# Side-chain variants of a minibinder against a Veillonellaceae thioredoxin

The target, a thioredoxin from Veillonellaceae: MSAIIDVTSANFKEVVATNDKVTVVDFWAPWCGYCVRMMPVYDELAAALGDKVTLTKVNTDEQPELAQFFKIEILPTFAIFKNGEIVDRKIGFIPLEELKAAVEAHL

The starting binder, 84 residues long: SEIQEFFRRMYKLLKKYKRILKRRGRKFRFLVYYIKQFLKMYRRYLRYSRKYGGRKRRLKRRLEQALEIFAVVIMRQIRRRVLR

Predicted starting complex, target first:
Amino acid sequence: MSAIIDVTSANFKEVVATNDKVTVVDFWAPWCGYCVRMMPVYDELAAALGDKVTLTKVNTDEQPELAQFFKIEILPTFAIFKNGEIVDRKIGFIPLEELKAAVEAHL
Amino acid sequence: SEIQEFFRRMYKLLKKYKRILKRRGRKFRFLVYYIKQFLKMYRRYLRYSRKYGGRKRRLKRRLEQALEIFAVVIMRQIRRRVLR
Repeated sequence: MSAIIDVTSANFKEVVATNDKVTVVDFWAPWCGYCVRMMPVYDELAAALGDKVTLTKVNTDEQPELAQFFKIEILPTFAIFKNGEIVDRKIGFIPLEELKAAVEAHL
Repeated sequence: SEIQEFFRRMYKLLKKYKRILKRRGRKFRFLVYYIKQFLKMYRRYLRYSRKYGGRKRRLKRRLEQALEIFAVVIMRQIRRRVLR
């Protein structure tokens, strides 16, 4: 099972921006009900994809500069990074199969 | 300092890329947006520096970390999509 990495401005560059693997960032907040409901779905994604991807999360209350920079307007947003660039976004409460397929399309 | 000089040079460079990329159409709209965010953050950093003279170390570190991240994200895209 892959760990889901907590990302802040201190480690974003290493974990996300320069990571050669496909990297998913769950932009979330503690007050966001859909974000909380998606946590077990994201855990299942980690189990399903294993070491093929890097899975991360960013607390937007604590990292407003990152949220603003990437234009995160609706939570949760699952941003899929490839080669330091967002190649896809999935927004809101969505089924595992939909999130998994979106990530796999960029592997 | 050397990091401040790096951000100043990056600001000048990214202003030039912003003009170039806007002329190349909608293909680069989000890269232009990212550049605008760097330019805005750098101006905030200058205001912080004038107000506090480098004091408030946590705020300084937060602003510098943001600028470093923005620069890396932007420059990797420029190298891949503009300069190849």

The site included a helical stretch of the target bearing E65, L66, Q68, F69 and F70, followed by K71 in a loop. Nearby lay the target's S9, F12, K13 and A17, and E85 on a strand. The binder faced this surface with its second and third helices. All structures and outcomes here were computed by prediction, and none was measured at the bench. Each variant was made from the running best, and its mutation was kept only if it ranked higher.

1. E68D, in the binder's third helix, ranked level with the starting design and was not kept. The glutamate had made no consistent contact, whereas the shorter aspartate lay against target K13 and formed a salt bridge with it. An exposed ion pair may gain little over leaving both charges in water.

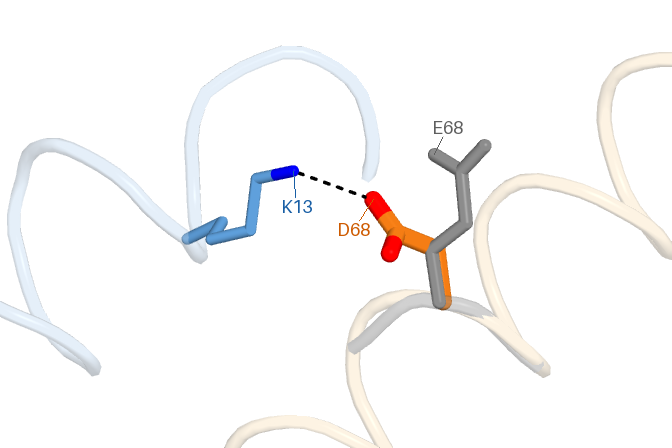
Binder mutation E68D near target K13, with the old side chain in gray, the new one in orange and the target in blue. These views use one predicted model apiece and draw its polar contacts as dashes; some don't hold up in repeat predictions, and the text doesn't count them.

2. Q77R, further along the same helix, came out behind in the prediction. Arginine rested against target E85 as glutamine had, but formed no salt bridge, and binder R76 lost its contact with target T18. The longer, charged side chain may have unsettled its neighbor while adding nothing itself.

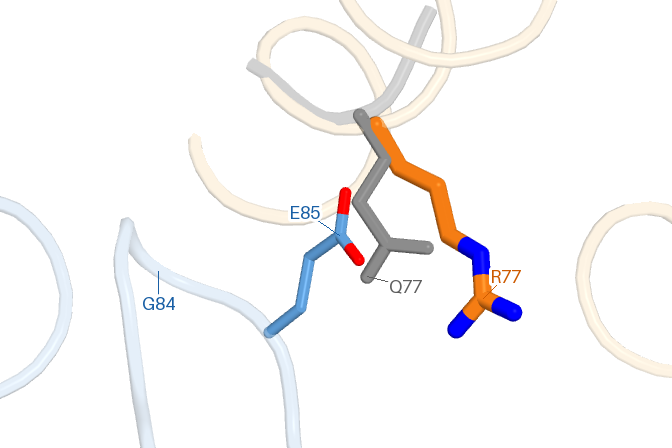
Binder mutation Q77R beside target G84 and E85.

3. Y33S, in the second helix, ranked far lower. The tyrosine had hydrogen-bonded to the backbone of target Q68 and lain against target K71; with serine, the binder could not be placed reliably. Serine retains a hydroxyl, but presumably lacked the reach and surface of the ring.

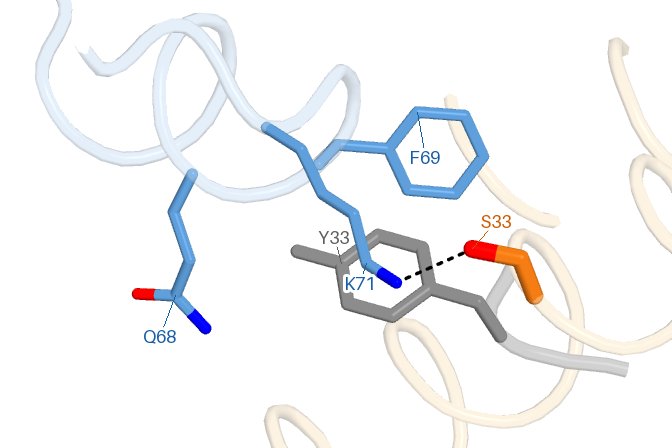
Binder mutation Y33S with target Q68, F69 and K71.

4. Q65G, in the third helix, ranked lower. Glutamine had rested on target S9, which glycine only grazed. Both the reduced contact and glycine's tendency to destabilize helices could have contributed.

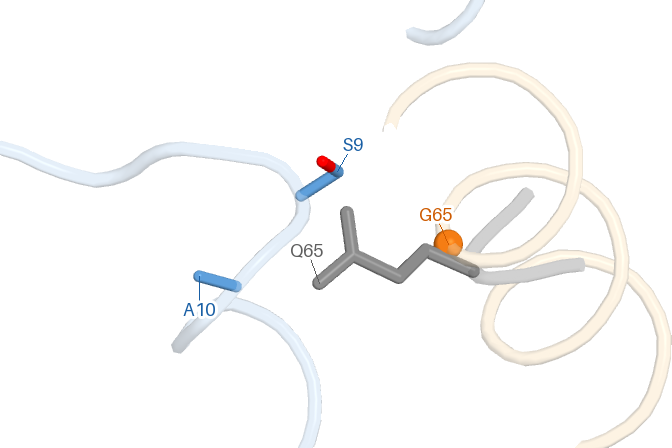
Binder mutation Q65G next to target S9 and A10.

5. F70A, in the binder's third helix, came out far ahead in the prediction and became the running best. Alanine still touched target F69, and binder Q65 gained a hydrogen bond to target S9. Meanwhile binder M41 lost contact with target E65, and binder R76 with target A17 and T18. A gain despite these losses suggested that the small side chain let the helix sit more comfortably against the target's ring.

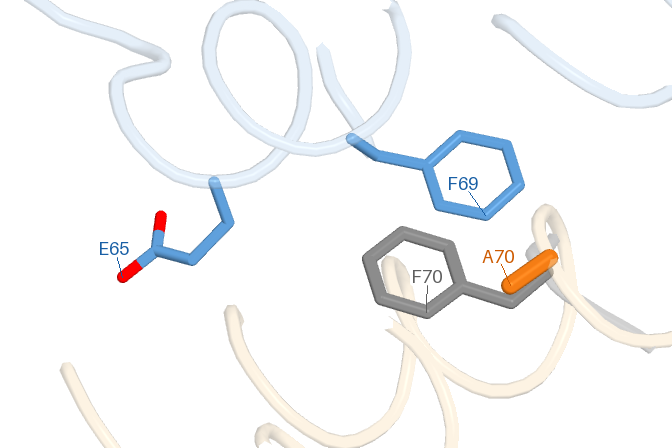
Binder mutation F70A facing target E65 and F69.

6. With Y33E, the design fell far behind the new running best. Glutamate formed a salt bridge with target K71 but gave up the hydrogen bond to the backbone of target Q68. Binder M41, R44 and L63 gained contacts with target F69, Q68 and E65, respectively, yet these apparently could not make up for the tyrosine.

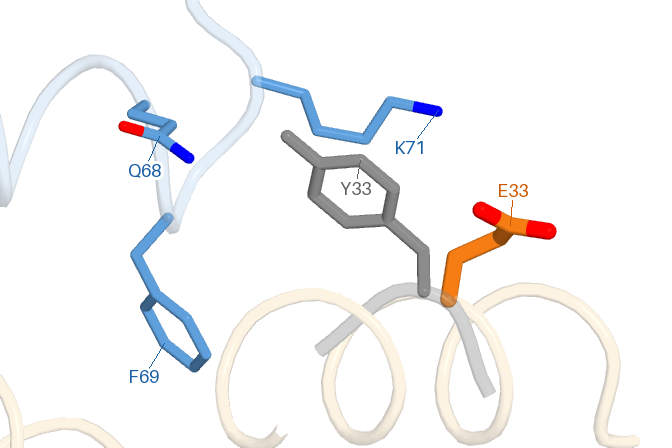
Binder mutation Y33E with target Q68, F69 and K71.

7. A70I ranked far lower. Alanine had fitted against target F69, while isoleucine left the prediction without a dependable binding arrangement. A side chain that branches right next to the backbone probably crowded this close approach.

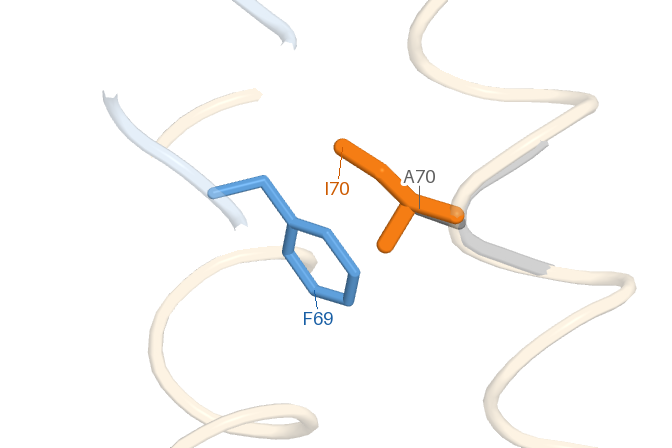
Binder mutation A70I opposite target F69.

8. I69V, at the adjacent position in the third helix, ranked higher and was carried forward with F70A. Valine, one carbon smaller, kept the contacts with target S9, F12 and L66 and dropped the one with target K13. Binder M41 and L63 now met target E65, and binder R76 recovered its hydrogen bond to the backbone of target A17. The trim may have allowed the helices to settle a little differently.

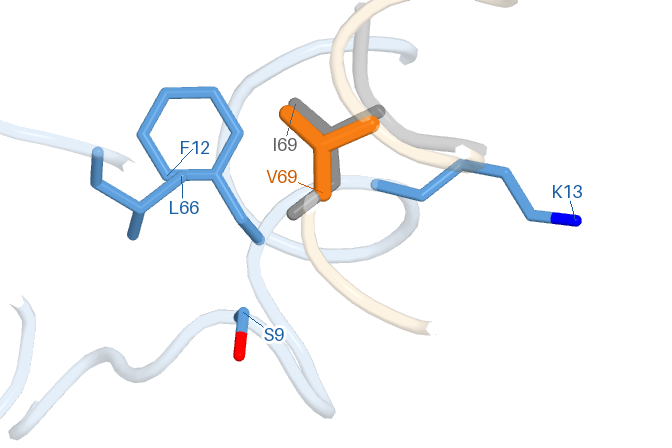
Binder mutation I69V among target S9, F12, K13 and L66.

9. V69E came out far behind in the prediction. Valine had sat against target S9, F12 and L66, but no reliable complex emerged with glutamate. The likely cause was the cost of burying a charge in a largely nonpolar patch.

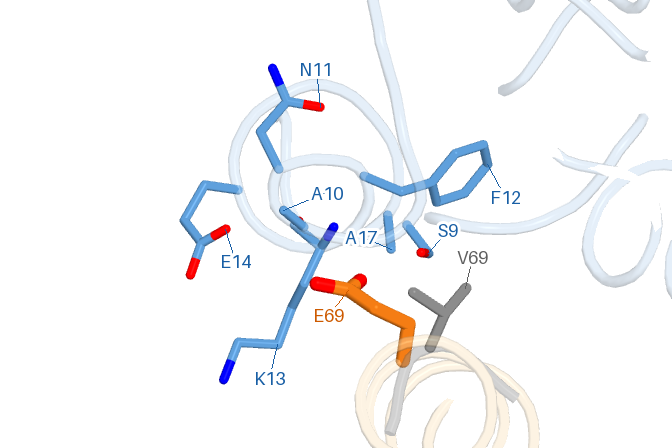
Binder mutation V69E, laid onto the earlier design's pose, with target residues including S9, F12 and K13.

10. V73S, one helical turn further on, also ranked far lower. Valine had covered target F69 and F70, and with serine the binder's position became uncertain. A small polar group was presumably a poor partner for two aromatic rings.

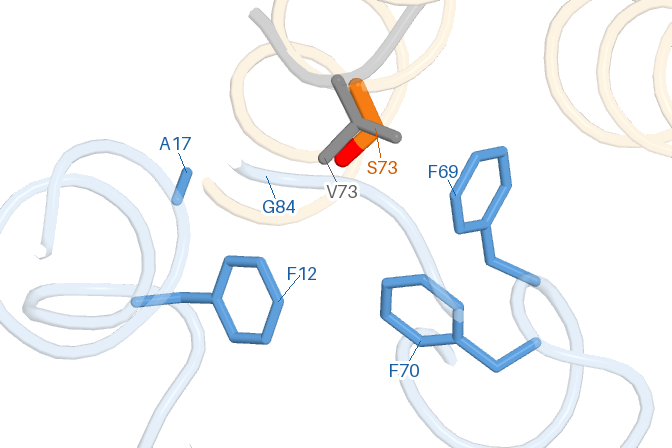
Binder mutation V73S with target residues including F12, F69 and F70.

11. Q37H, in the second helix, put the design far behind the running best. Glutamine had hydrogen-bonded to target Q68 while leaning on target F69. Histidine touched both but made no such bond, and binder M41 lost its contact with target E65. The rigid ring may have been unable to place its polar atoms where the flexible amide could.

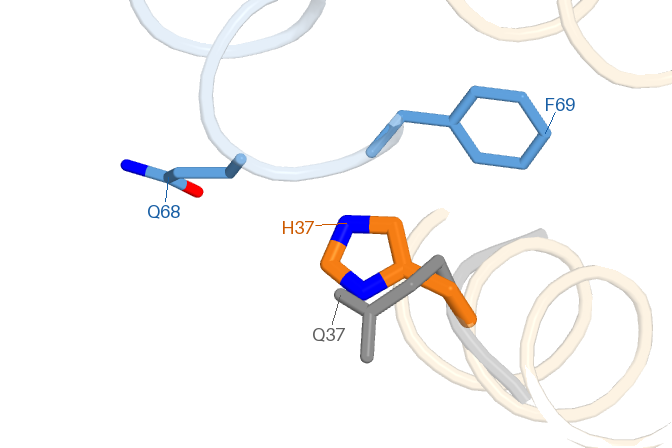
Binder mutation Q37H beside target Q68 and F69.

12. Q77K ranked lower. Lysine kept the glutamine's contact with target E85 and added a salt bridge to it, and binder R81 formed one too, so the contacts did not account for the decline. Since arginine had also fallen behind here, further positive charge may have been unwelcome in this arginine-rich stretch of the binder.

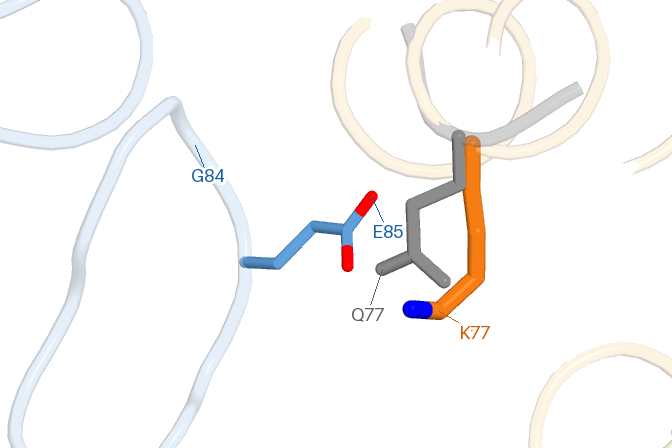
Binder mutation Q77K beside target G84 and E85.

13. R81F, near the end of the third helix, left the ranking essentially unchanged and was not kept. Arginine had only brushed target E85, whereas phenylalanine lay against it. An aromatic ring has little to offer a carboxylate, which may be why the closer contact brought no benefit.

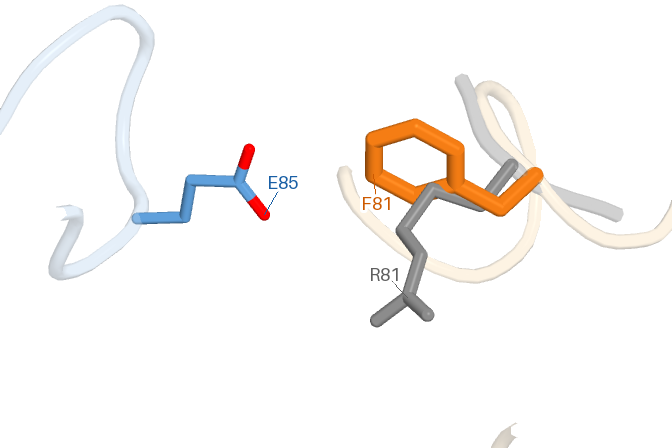
Binder mutation R81F near target E85.

14. E2R, in the first helix, came out ahead in the prediction and joined the running best. Neither side chain touched the target consistently, so direct contacts offered no explanation. Long-range attraction to a target with a net negative charge was one possibility, and an effect on the binder's own fold was another.

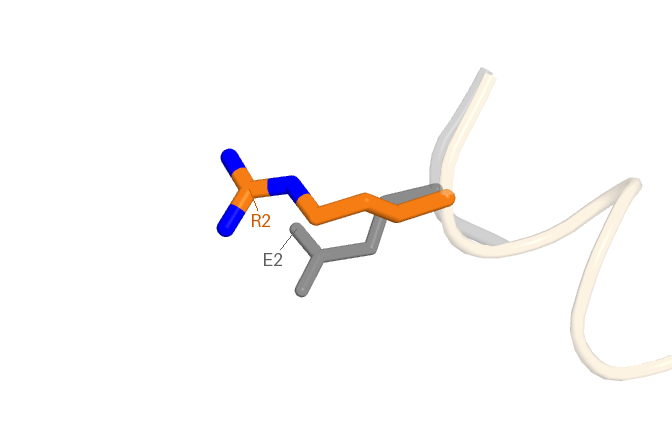
Binder mutation E2R, with no target residue near enough to be drawn.

15. A70F, which restored the starting residue, ranked lower. Phenylalanine reached target E65 as well as the target F69 that alanine had touched, but binder R62 no longer lay against target P64 and E65. As in variant 5, bulk here seemed to compromise the fit of the helix. Unlike isoleucine, the larger ring still allowed a defined complex, so shape probably mattered along with size.

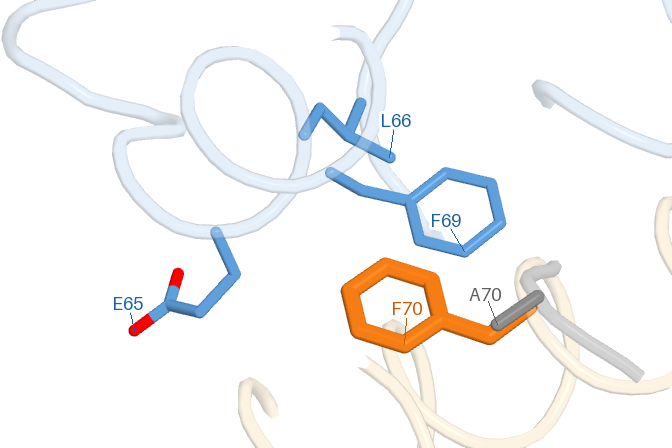
Binder mutation A70F facing target E65, L66 and F69.

16. V69I, another return to a starting residue, came out about even, and valine stayed. Isoleucine kept the contacts with target S9, F12 and L66 and added target K13. Binder Q65 gained a hydrogen bond to target S9, while binder A66 lost touch with target E65. Valine's advantage in variant 8 thus did not recur in this background, and either nonpolar residue appeared to suit the patch.

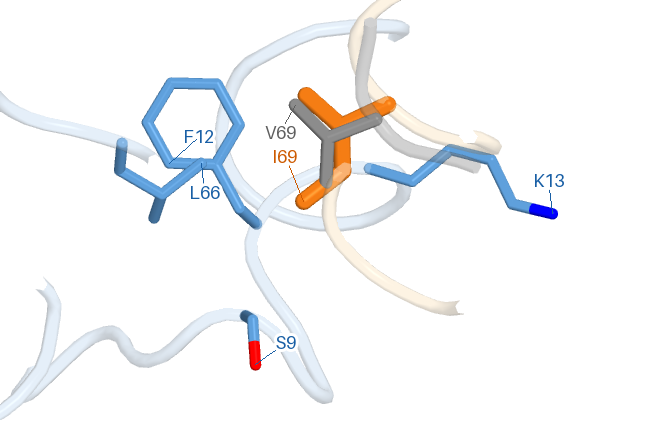
Binder mutation V69I among target S9, F12, K13 and L66.

17. Y33W ranked far lower. Tryptophan preserved the contact with target K71 but not the hydrogen bond to the backbone of target Q68. Taken with serine and glutamate, it suggested that the position called for a ring and a hydroxyl together, in tyrosine's geometry.

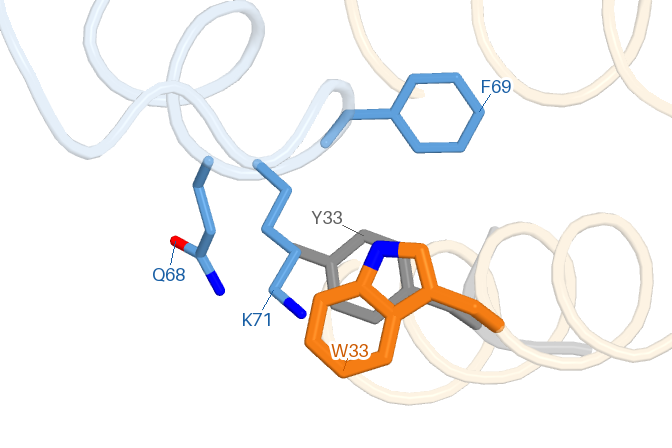
Binder mutation Y33W with target Q68, F69 and K71.

18. Y34Q, in the second helix, ranked higher and was kept. Tyrosine had touched target F69 and F70; glutamine touched only the first, and binder F30 took up contact with the second. Removing one ring may have made room for another, a turn away, to cover this nonpolar surface.

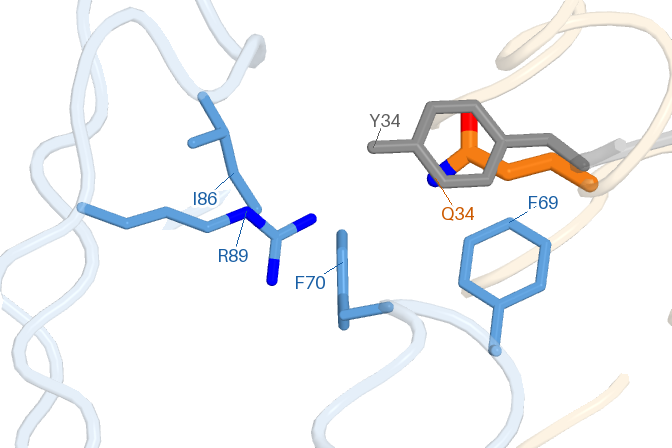
Binder mutation Y34Q with target F69, F70, I86 and R89.

The overall best was variant 18, which carried E2R, Y34Q, I69V and F70A. It ranked far higher than the starting design, and its interface was predicted with confidence.

Its sequence: SRIQEFFRRMYKLLKKYKRILKRRGRKFRFLVYQIKQFLKMYRRYLRYSRKYGGRKRRLKRRLEQALEVAAVVIMRQIRRRVLR

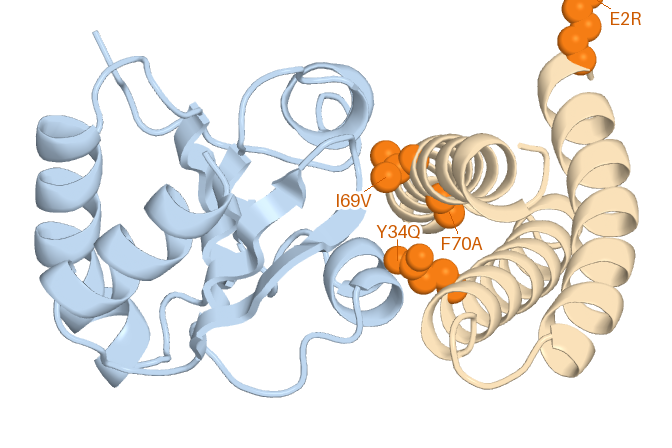
The final complex, with the target in pale blue, the binder in pale orange and the side chains that differ from the start as orange spheres.

Against this target, the predictions favored compact nonpolar side chains along the binder's third helix. These were valine or isoleucine at position 69 against target F12 and L66, alanine at 70 against target F69, and valine at 73 against target F69 and F70. On the second helix they favored tyrosine at 33, reaching the backbone of target Q68 and lying on target K71, and glutamines at 34 and 37 beside target F69. Toward the edges they preferred glutamine at binder positions 65 and 77, near target S9 and E85, and away from the interface, arginine over glutamate at position 2.

The predictions disfavored bulky or branched residues at binder position 70, glutamate at 69, serine at 73, glycine at 65, histidine at 37, positive charge at 77 and every replacement tried for Y33. Variants whose new side chain formed a salt bridge with target K13, K71 or E85 ranked no higher, so a close fit over the target's nonpolar patch appeared to count for more than added ion pairs around it.